# Reshaping a minibinder against a Schistosoma transposase

The starting design was an 87-residue, three-helix minibinder set against a largely helical target: a transposase from Schistosoma, or possibly one domain of it. Every structure and outcome here was computed, and none was measured.

Target sequence: MEDNWKSIKEALTSTCQEVLGLNKHHHKEWVSIETLDSIKERKNKKLAINNSRTRAENVQAQAECIEANKQVKKNIKADKRKYVEELSTTV

Starting binder: SPEDELMINMLMGLAKGFSPKIQAAVLKMAKLLVKIMNIVKALLAEPDPDSPKAQKRYKKDMKKARKLYKKILASIKRVDAEMAANQ

In silico complex, binder last:
Amino acid sequence: MEDNWKSIKEALTSTCQEVLGLNKHHHKEWVSIETLDSIKERKNKKLAINNSRTRAENVQAQAECIEANKQVKKNIKADKRKYVEELSTTV
Amino acid sequence: SPEDELMINMLMGLAKGFSPKIQAAVLKMAKLLVKIMNIVKALLAEPDPDSPKAQKRYKKDMKKARKLYKKILASIKRVDAEMAANQ
Repeated sequence: MEDNWKSIKEALTSTCQEVLGLNKHHHKEWVSIETLDSIKERKNKKLAINNSRTRAENVQAQAECIEANKQVKKNIKADKRKYVEELSTTV
Repeated sequence: SPEDELMINMLMGLAKGFSPKIQAAVLKMAKLLVKIMNIVKALLAEPDPDSPKAQKRYKKDMKKARKLYKKILASIKRVDAEMAANQ
């Protein structure tokens, strides 16, 4: 009986902390391989900015880096949405 | 939704042996949890998250969700005190 109240508290607080991003420990267990690949691609695009040799190359590299960053943000949000939906089924 | 009902039913199942007052508190906390989950799910479904309008909504709705969590924590504290008093 006492363990049921402890279980209720843990389910409420743990789920809220994960969903609200208040747990600063690793969310990386739910990060997909696709997201990791997009992070690597963003890093490559950032390097291309530093390696550009003309103004046209620099402008193109910056545009590609902006797009790569948007893709990383999109992928992370998709991963988190899936994780939050899974939490809804396991509470 | 089915996920919302599953979450509420699981928590109420764990609460079944408690007093009606405590069961009512658990139900309210479960409904608050459902509301928090739905706010965050809607924010994560935003198709254009970088727009100024989406960023303003995100800030507003996350603030609301955190306030709901504070209500859950306050209710937990009250139930904890009631459990300790009834030892």

The binder's first helix laid Met7, Met10 and Leu11 against target Val91. Its second reached target Leu12, Thr15 and Val19 through Leu33 and Met37, then ran past the target's basic Lys77, Lys80 and Arg81. On the third, Tyr69 hydrogen-bonded to target Gln17, while Asp80 bonded to target Trp5 and formed a salt bridge with target Lys9.

Each mutant below was made from the parent sequence, meaning the best binder so far, and compared with it.

## 1. Tyr69→Phe and Ile72→Trp

Placed in the parent sequence, Tyr69→Phe and Ile72→Trp seemed highly unfavorable to predicted binding. Binder Tyr69 had touched target Cys16, Leu20 and Leu22, and binder Ile72 had rested on target Leu12. Tryptophan may have been too bulky there, but the mutant could not be positioned reliably enough to tell.

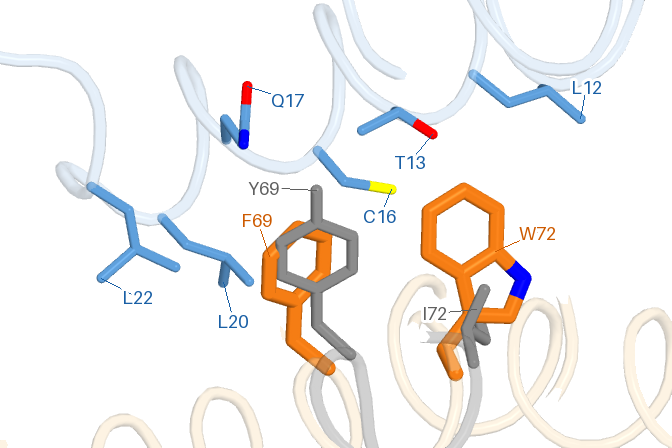
Tyr69→Phe and Ile72→Trp, with old side chains gray, new ones orange, and target residues including Leu12, Cys16 and Gln17 blue. Here and below, any dashes link polar atoms that lie close in one sampled model; only those that persist from model to model count as bonds in the text.

## 2. Ile72→Trp and Ile76→Met

Ile72→Trp and Ile76→Met were evaluated together, and the prediction was strongly unfavorable. The two isoleucines had covered target Leu12, Trp5 and Lys9, and no trustworthy arrangement emerged without them. Binder Trp72, shared with the previous mutant, was the natural suspect, although it was never tested alone.

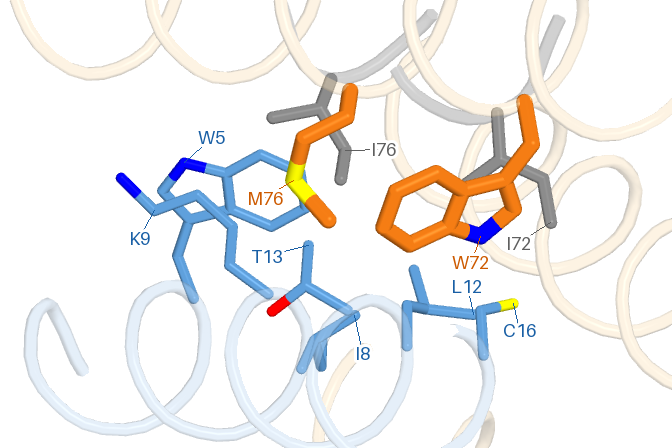
Ile72→Trp and Ile76→Met, overlaid on the earlier pose near target Trp5, Lys9 and Leu12.

## 3. Glu3→Ser and Phe18→Leu

Glu3→Ser and Phe18→Leu yielded a binder expected to grip about as firmly as the parent sequence, which stayed in place. Binder Ser3 still touched target Ser88. The smaller Leu18 kept target Met1 but let go of Asn4 and Trp5, a loss perhaps offset by binder Met83 reaching target Glu2.

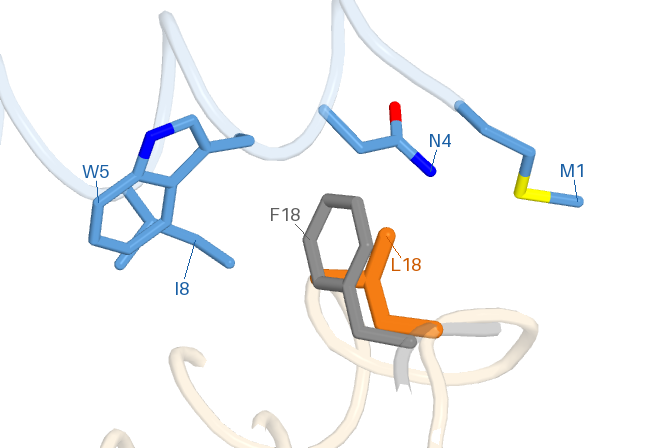
Phe18→Leu beside target Met1, Asn4, Trp5 and Ile8.

## 4. Leu6→Ala and Gln55→Met

Leu6→Ala with Gln55→Met appeared to weaken modelled binding. Alanine lost the leucine's contact with target Thr89, while binder position 55 had no lasting partner in either form. Binder Met37 also came away from target Thr15 and Val19, so reduced nonpolar packing may have outweighed contacts gained elsewhere.

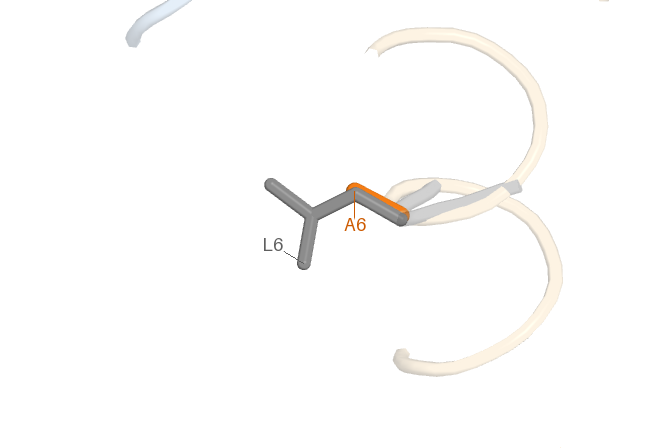
Leu6→Ala, with the old binder overlaid on the new pose and no target residue near enough to draw.

## 5. Ile22→Arg and Pro47→Asp

For Ile22→Arg and Pro47→Asp, the computed verdict was favorable, and this mutant became the parent sequence. Binder Pro47 had made no lasting contact, whereas Asp47 formed a salt bridge with target Lys73, touched Asn69 and made a backbone hydrogen bond to Lys46. Position 22 remained without a steady partner.

The binder also shifted, pairing its Asp4 with target Lys80. Acidic groups plausibly suited this lysine-rich surface, though neither substitution was isolated.

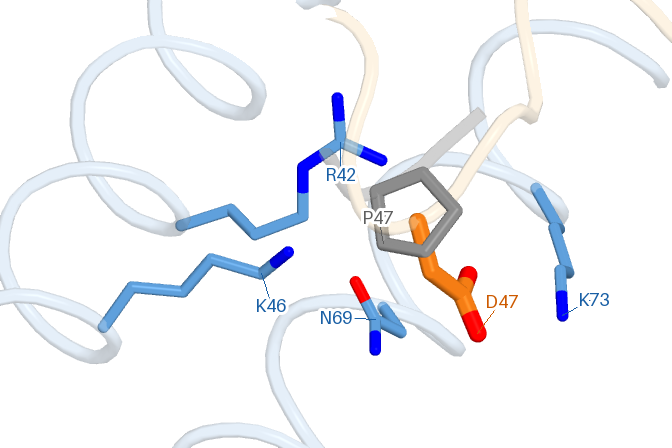
Pro47→Asp near target Lys46, Asn69 and Lys73, with the old binder overlaid on the new pose.

## 6. Met37→Asp and Lys41→Met

Met37→Asp and Lys41→Met produced a looser predicted grip than the parent sequence. Binder Asp37 gained a salt bridge to target Lys80 but gave up methionine's contacts with Thr15, Val19 and Trp30. Binder Met41 removed a positive charge beside that lysine. Better charge matching apparently could not repay the lost packing.

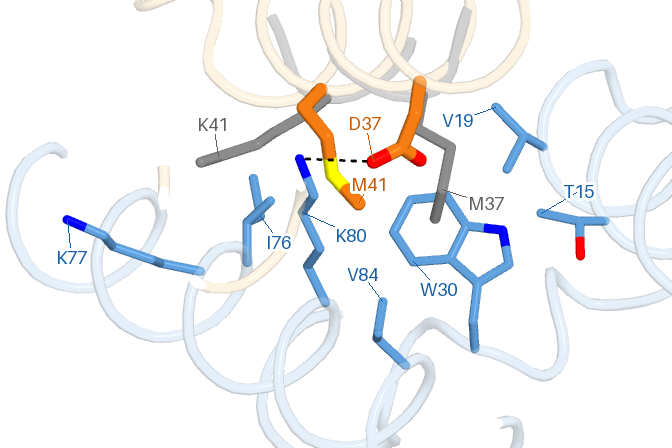
Met37→Asp and Lys41→Met among target Thr15, Val19, Trp30 and Lys80.

## 7. Asn38→Gln and Met83→Val

In the parent sequence, Asn38→Gln and Met83→Val looked detrimental to computed binding. The longer Gln38 lost a hydrogen bond to target Lys80, and the shorter Val83 kept target Glu2 but no longer reached Trp5. Binder Asp47 also lost its salt bridge. Any of these losses could have contributed.

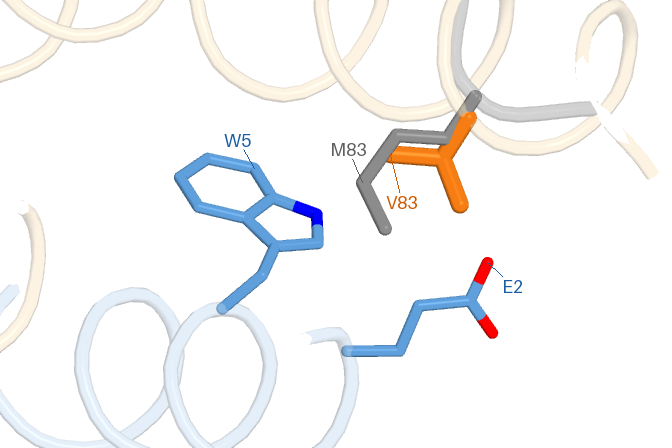
Met83→Val near target Glu2 and Trp5, with the old binder overlaid on the new pose.

## 8. Asn9→Ala and Met29→Leu

Asn9→Ala and Met29→Leu were assessed for binding, and the prediction was unfavorable. Local contacts did not explain it: binder position 9 had no steady partner, and Leu29 touched target Trp5 and Leu12 as methionine had. The binder did move, however, separating its Asp4 from target Lys80.

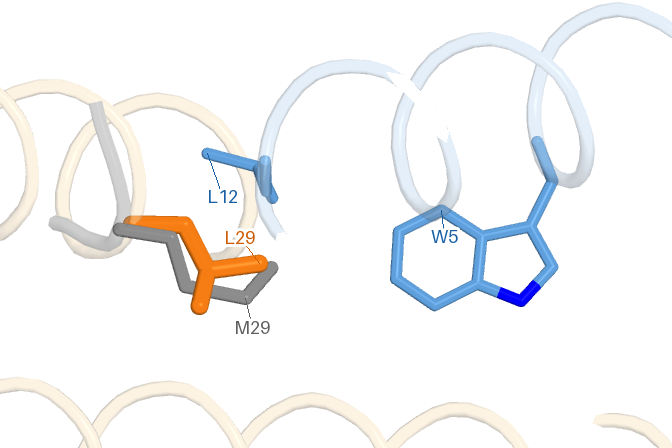
Met29→Leu beside target Trp5 and Leu12, with the old binder overlaid on the new pose.

## 9. Arg66→Lys and Asp80→Glu

Arg66→Lys and Asp80→Glu gave a binder predicted to hold about as firmly as the parent sequence, and neither was kept. Both preserved charge. Binder Lys66 still lay against target Leu20, and Glu80 retained the bonds to target Trp5 and Lys9, suggesting room for either acidic side chain.

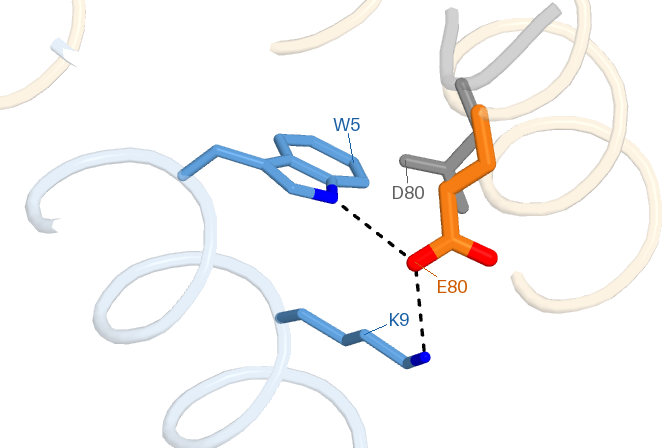
Asp80→Glu with target Trp5 and Lys9.

## 10. Leu14→His and Val79→Met

Leu14→His and Val79→Met seemed to work against predicted binding. Histidine added a hydrogen bond to the backbone of target Val91 but lost packing against Asn4, while binder Met79 stayed on target Trp5. Placing a polar ring beside the target's nonpolar Ile8 and Val91 may have cost more than the bond returned.

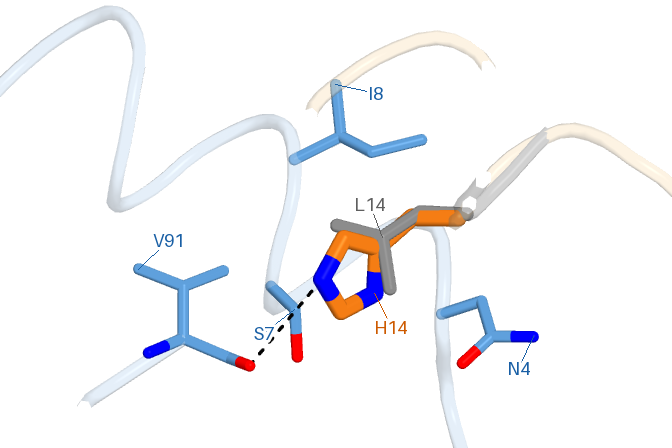
Leu14→His among target Asn4, Ser7, Ile8 and Val91.

## 11. Glu3→Ser and Leu73→Val

The computed call on Glu3→Ser with Leu73→Val was unfavorable. Binder position 3 left target Lys80 and only grazed Ser88, while Val73 lost a faint contact with target Thr13. The binder shifted and its Asp4 salt bridge broke. Ser3 had been tolerated earlier, so the different parent sequence or the accompanying valine may have mattered.

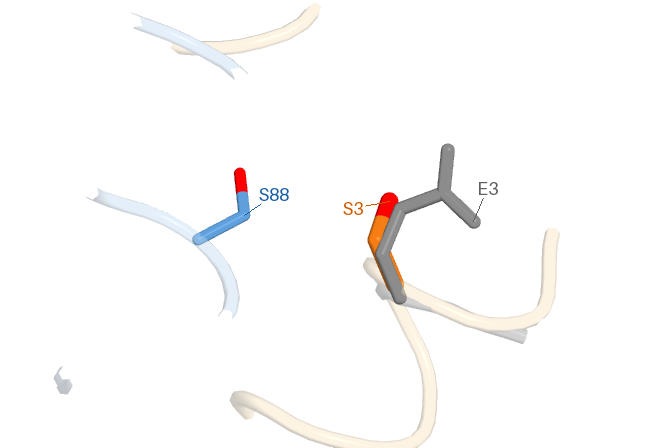
Glu3→Ser near target Ser88, with the old binder overlaid on the new pose.

## 12. Met29→Lys and Asp47→Lys

Met29→Lys and Asp47→Lys yielded a binder expected to grip far less firmly than the parent sequence. Reversing the charge at binder position 47 erased its contacts with target Lys46, Asn69 and Lys73. Binder Lys29 brought a charge against the target's nonpolar Trp5 and Leu12. Repulsion and the cost of burying charge were both plausible causes.

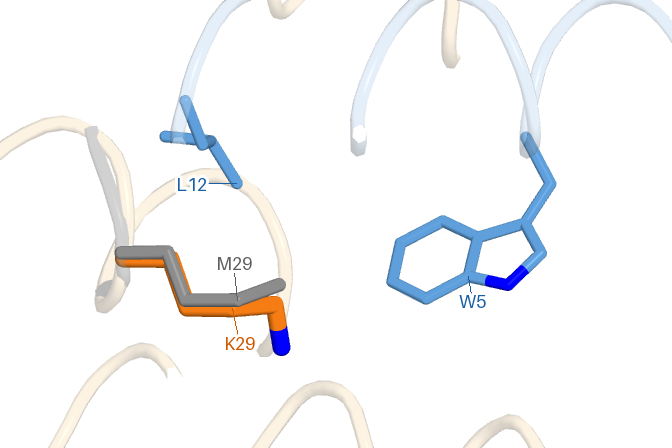
Met29→Lys against target Trp5 and Leu12, with the old binder overlaid on the new pose.

## 13. Met7→Leu and Met37→Ile

Met7→Leu and Met37→Ile appeared unfavorable to modelled binding. Binder Leu7 only brushed target Val84 and Leu87, where methionine had packed. Binder Ile37 kept target Lys80 but lost Thr15, Val19 and Trp30. Both replacements were hydrophobic, which suggested that methionine's reach and flexibility mattered at one or both sites.

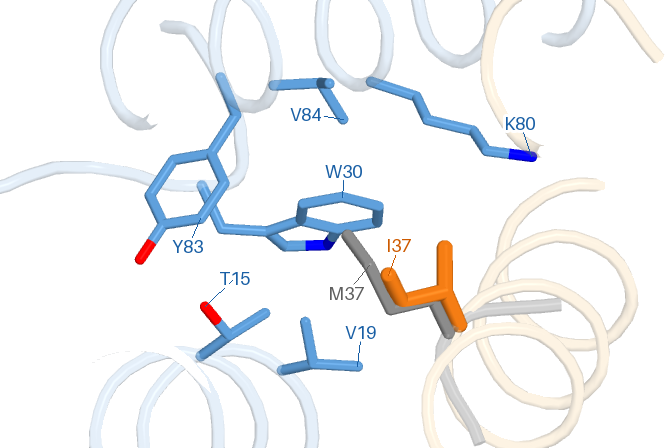
Met37→Ile among target Thr15, Val19, Trp30 and Lys80.

## 14. Leu14→Met and Asp80→Ala

Leu14→Met and Asp80→Ala were evaluated as a pair, and predicted binding declined. Alanine could make neither the hydrogen bond to target Trp5 nor the salt bridge to Lys9. Binder Met14 stayed on target Ile8 but traded Val91 for Ser7 as the pose changed. The missing polar anchor was a likely contributor.

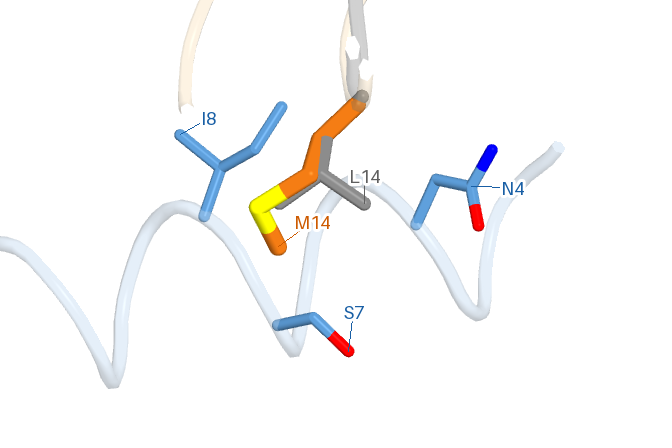
Leu14→Met near target Asn4, Ser7 and Ile8, with the old binder overlaid on the new pose.

## 15. Leu6→Glu and Lys41→Ala

Leu6→Glu and Lys41→Ala produced a firmer predicted grip, and both entered the parent sequence. Binder Glu6 kept contact with target Val84 and added a hydrogen bond to Ser88. Binder Lys41 had sat close to target Lys80, so although alanine only skimmed target Trp30 and Ile76, it may have helped by relieving repulsion.

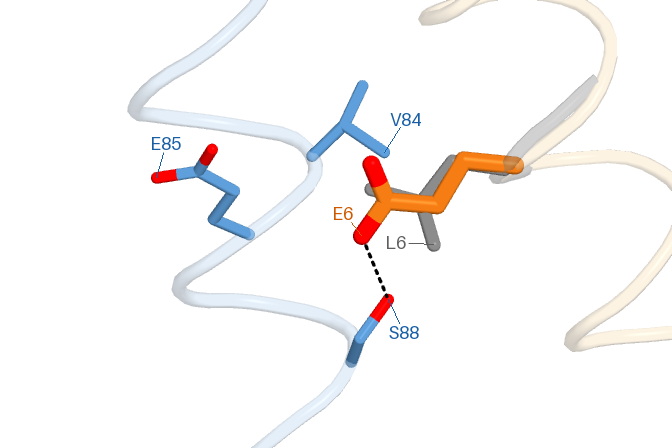
Leu6→Glu beside target Val84, Glu85 and Ser88.

## 16. Val40→Gln and Tyr69→Phe

Added to the parent sequence, Val40→Gln and Tyr69→Phe seemed favorable to predicted binding, and both were carried forward. Valine had simply rested on target Val19 and Trp30. Glutamine's amide hydrogen-bonded to the Val19 backbone and to Trp30, and the residue also reached target Lys28.

Binder Phe69 lost the hydrogen bond to target Gln17 but lay across Thr13, Cys16, Gln17 and Leu20 in a shifted pose. Phe69 had also been in the first mutant, a reminder that a poor pair need not condemn both members.

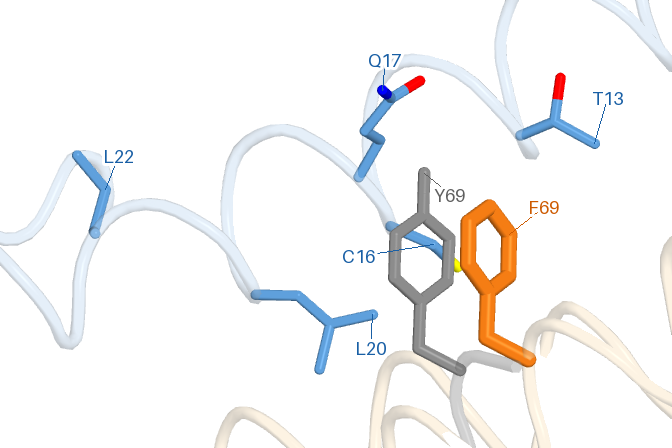
Tyr69→Phe among target Thr13, Cys16, Gln17 and Leu20.

## 17. Ile36→Val and Ala45→Leu

Ile36→Val and Ala45→Leu drew a neutral prediction, leaving the parent sequence unchanged. Binder Val36 still covered target Val19 and Leu20, while Leu45 extended beyond target Lys73 to Val72 and Ile76. Binder Glu46 lost a backbone hydrogen bond to target Arg42, so gains and losses may have cancelled.

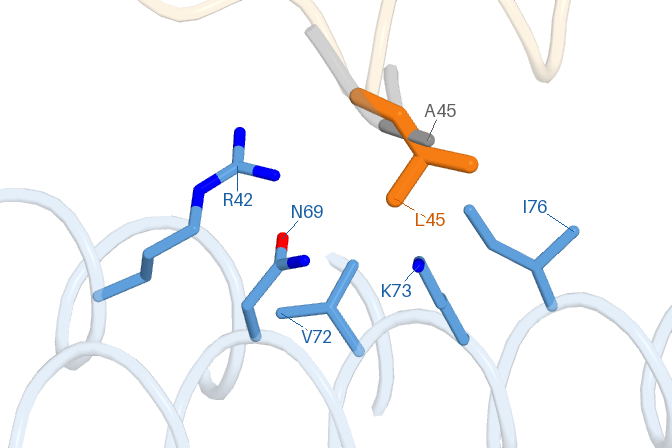
Ala45→Leu near target Arg42, Val72, Lys73 and Ile76.

## 18. Met29→Leu and Ser75→Glu

Met29→Leu and Ser75→Glu gave a modelled grip much like that of the parent sequence and were not adopted. Binder Leu29 kept target Leu12 and added Thr13, while binder position 75 had no steady partner. Leucine seemed acceptable here, with a different parent sequence and companion substitution than in mutant 8.

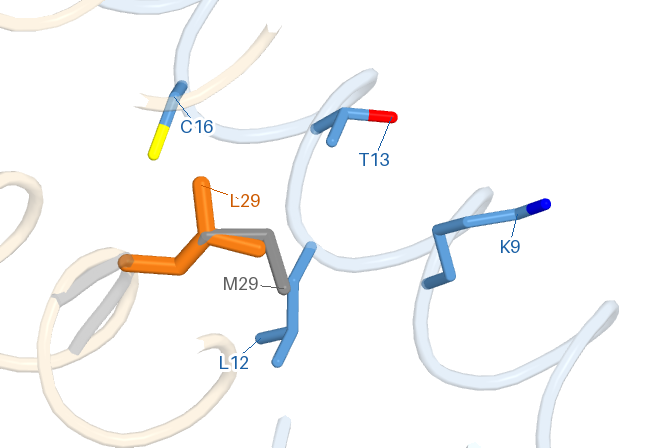
Met29→Leu beside target Lys9, Leu12, Thr13 and Cys16.

## 19. Arg22→Lys and Ala45→Ser

Arg22→Lys and Ala45→Ser appeared inconsequential for predicted binding, so the parent sequence stood. Binder Arg22 had by now settled against target Trp5. Lysine kept that contact and added a salt bridge to target Asp3, while binder Ser45 stayed on target Lys73. The contacts did not reveal why the extra bridge brought no net gain.

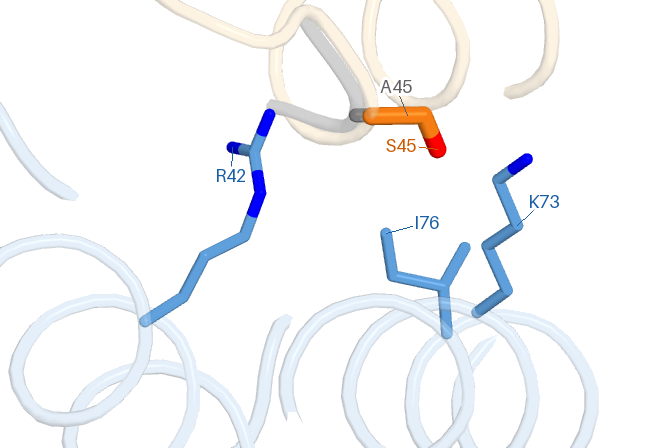
Ala45→Ser near target Arg42, Lys73 and Ile76.

## What this target wants from a binder

The best design was mutant 16, predicted to bind far better than the start and with a confidently modelled interface. It carried Leu6→Glu, Ile22→Arg, Val40→Gln, Lys41→Ala, Pro47→Asp and Tyr69→Phe.

Final binder: SPEDEEMINMLMGLAKGFSPKRQAAVLKMAKLLVKIMNIQAALLAEDDPDSPKAQKRYKKDMKKARKLFKKILASIKRVDAEMAANQ

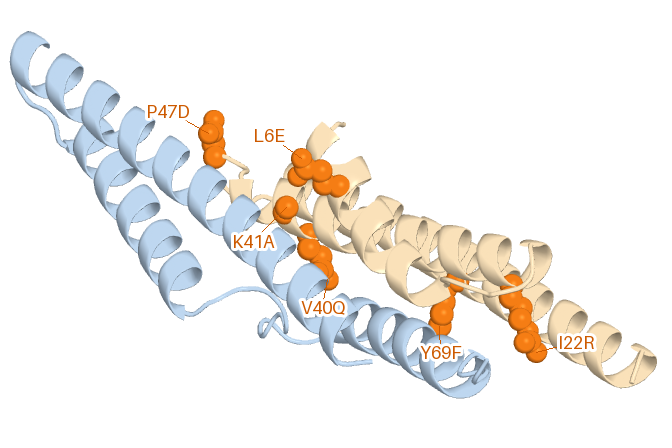
The final complex, with the target pale blue, the binder pale orange and side chains changed from the start as orange spheres.

Because substitutions came in pairs, preferences at single positions remain inferences. The predictions favored a broad nonpolar face. Binder Met7, Met10 and Leu11 gathered around target Val84, binder Leu14 and Phe18 covered target Ile8, and binder Val26, Met29, Leu33, Ile36 and Phe69 lined the target helix from Leu12 to Leu20. A long, flexible methionine suited binder position 37, where it met target Trp30, Lys80, Tyr83 and Val84.

Around that face, the predictions favored well-placed polar groups: glutamine at binder position 40 for target Val19 and Trp30, asparagine at 38 for target Lys80, and either acid at 80 for target Trp5 and Lys9. Near the target's cluster of lysines, they favored acids at binder positions 3 and 47 and a small, uncharged residue at 41. Binder Glu6 arrived in a favorable pair but had no steady contact in the final pose.

The binder features to avoid, on these predictions, were tryptophan at 72, lysine at 29, 41 or 47, histidine at 14, shorter or branched replacements for the methionines at 7 and 37, and loss of the acid at 80.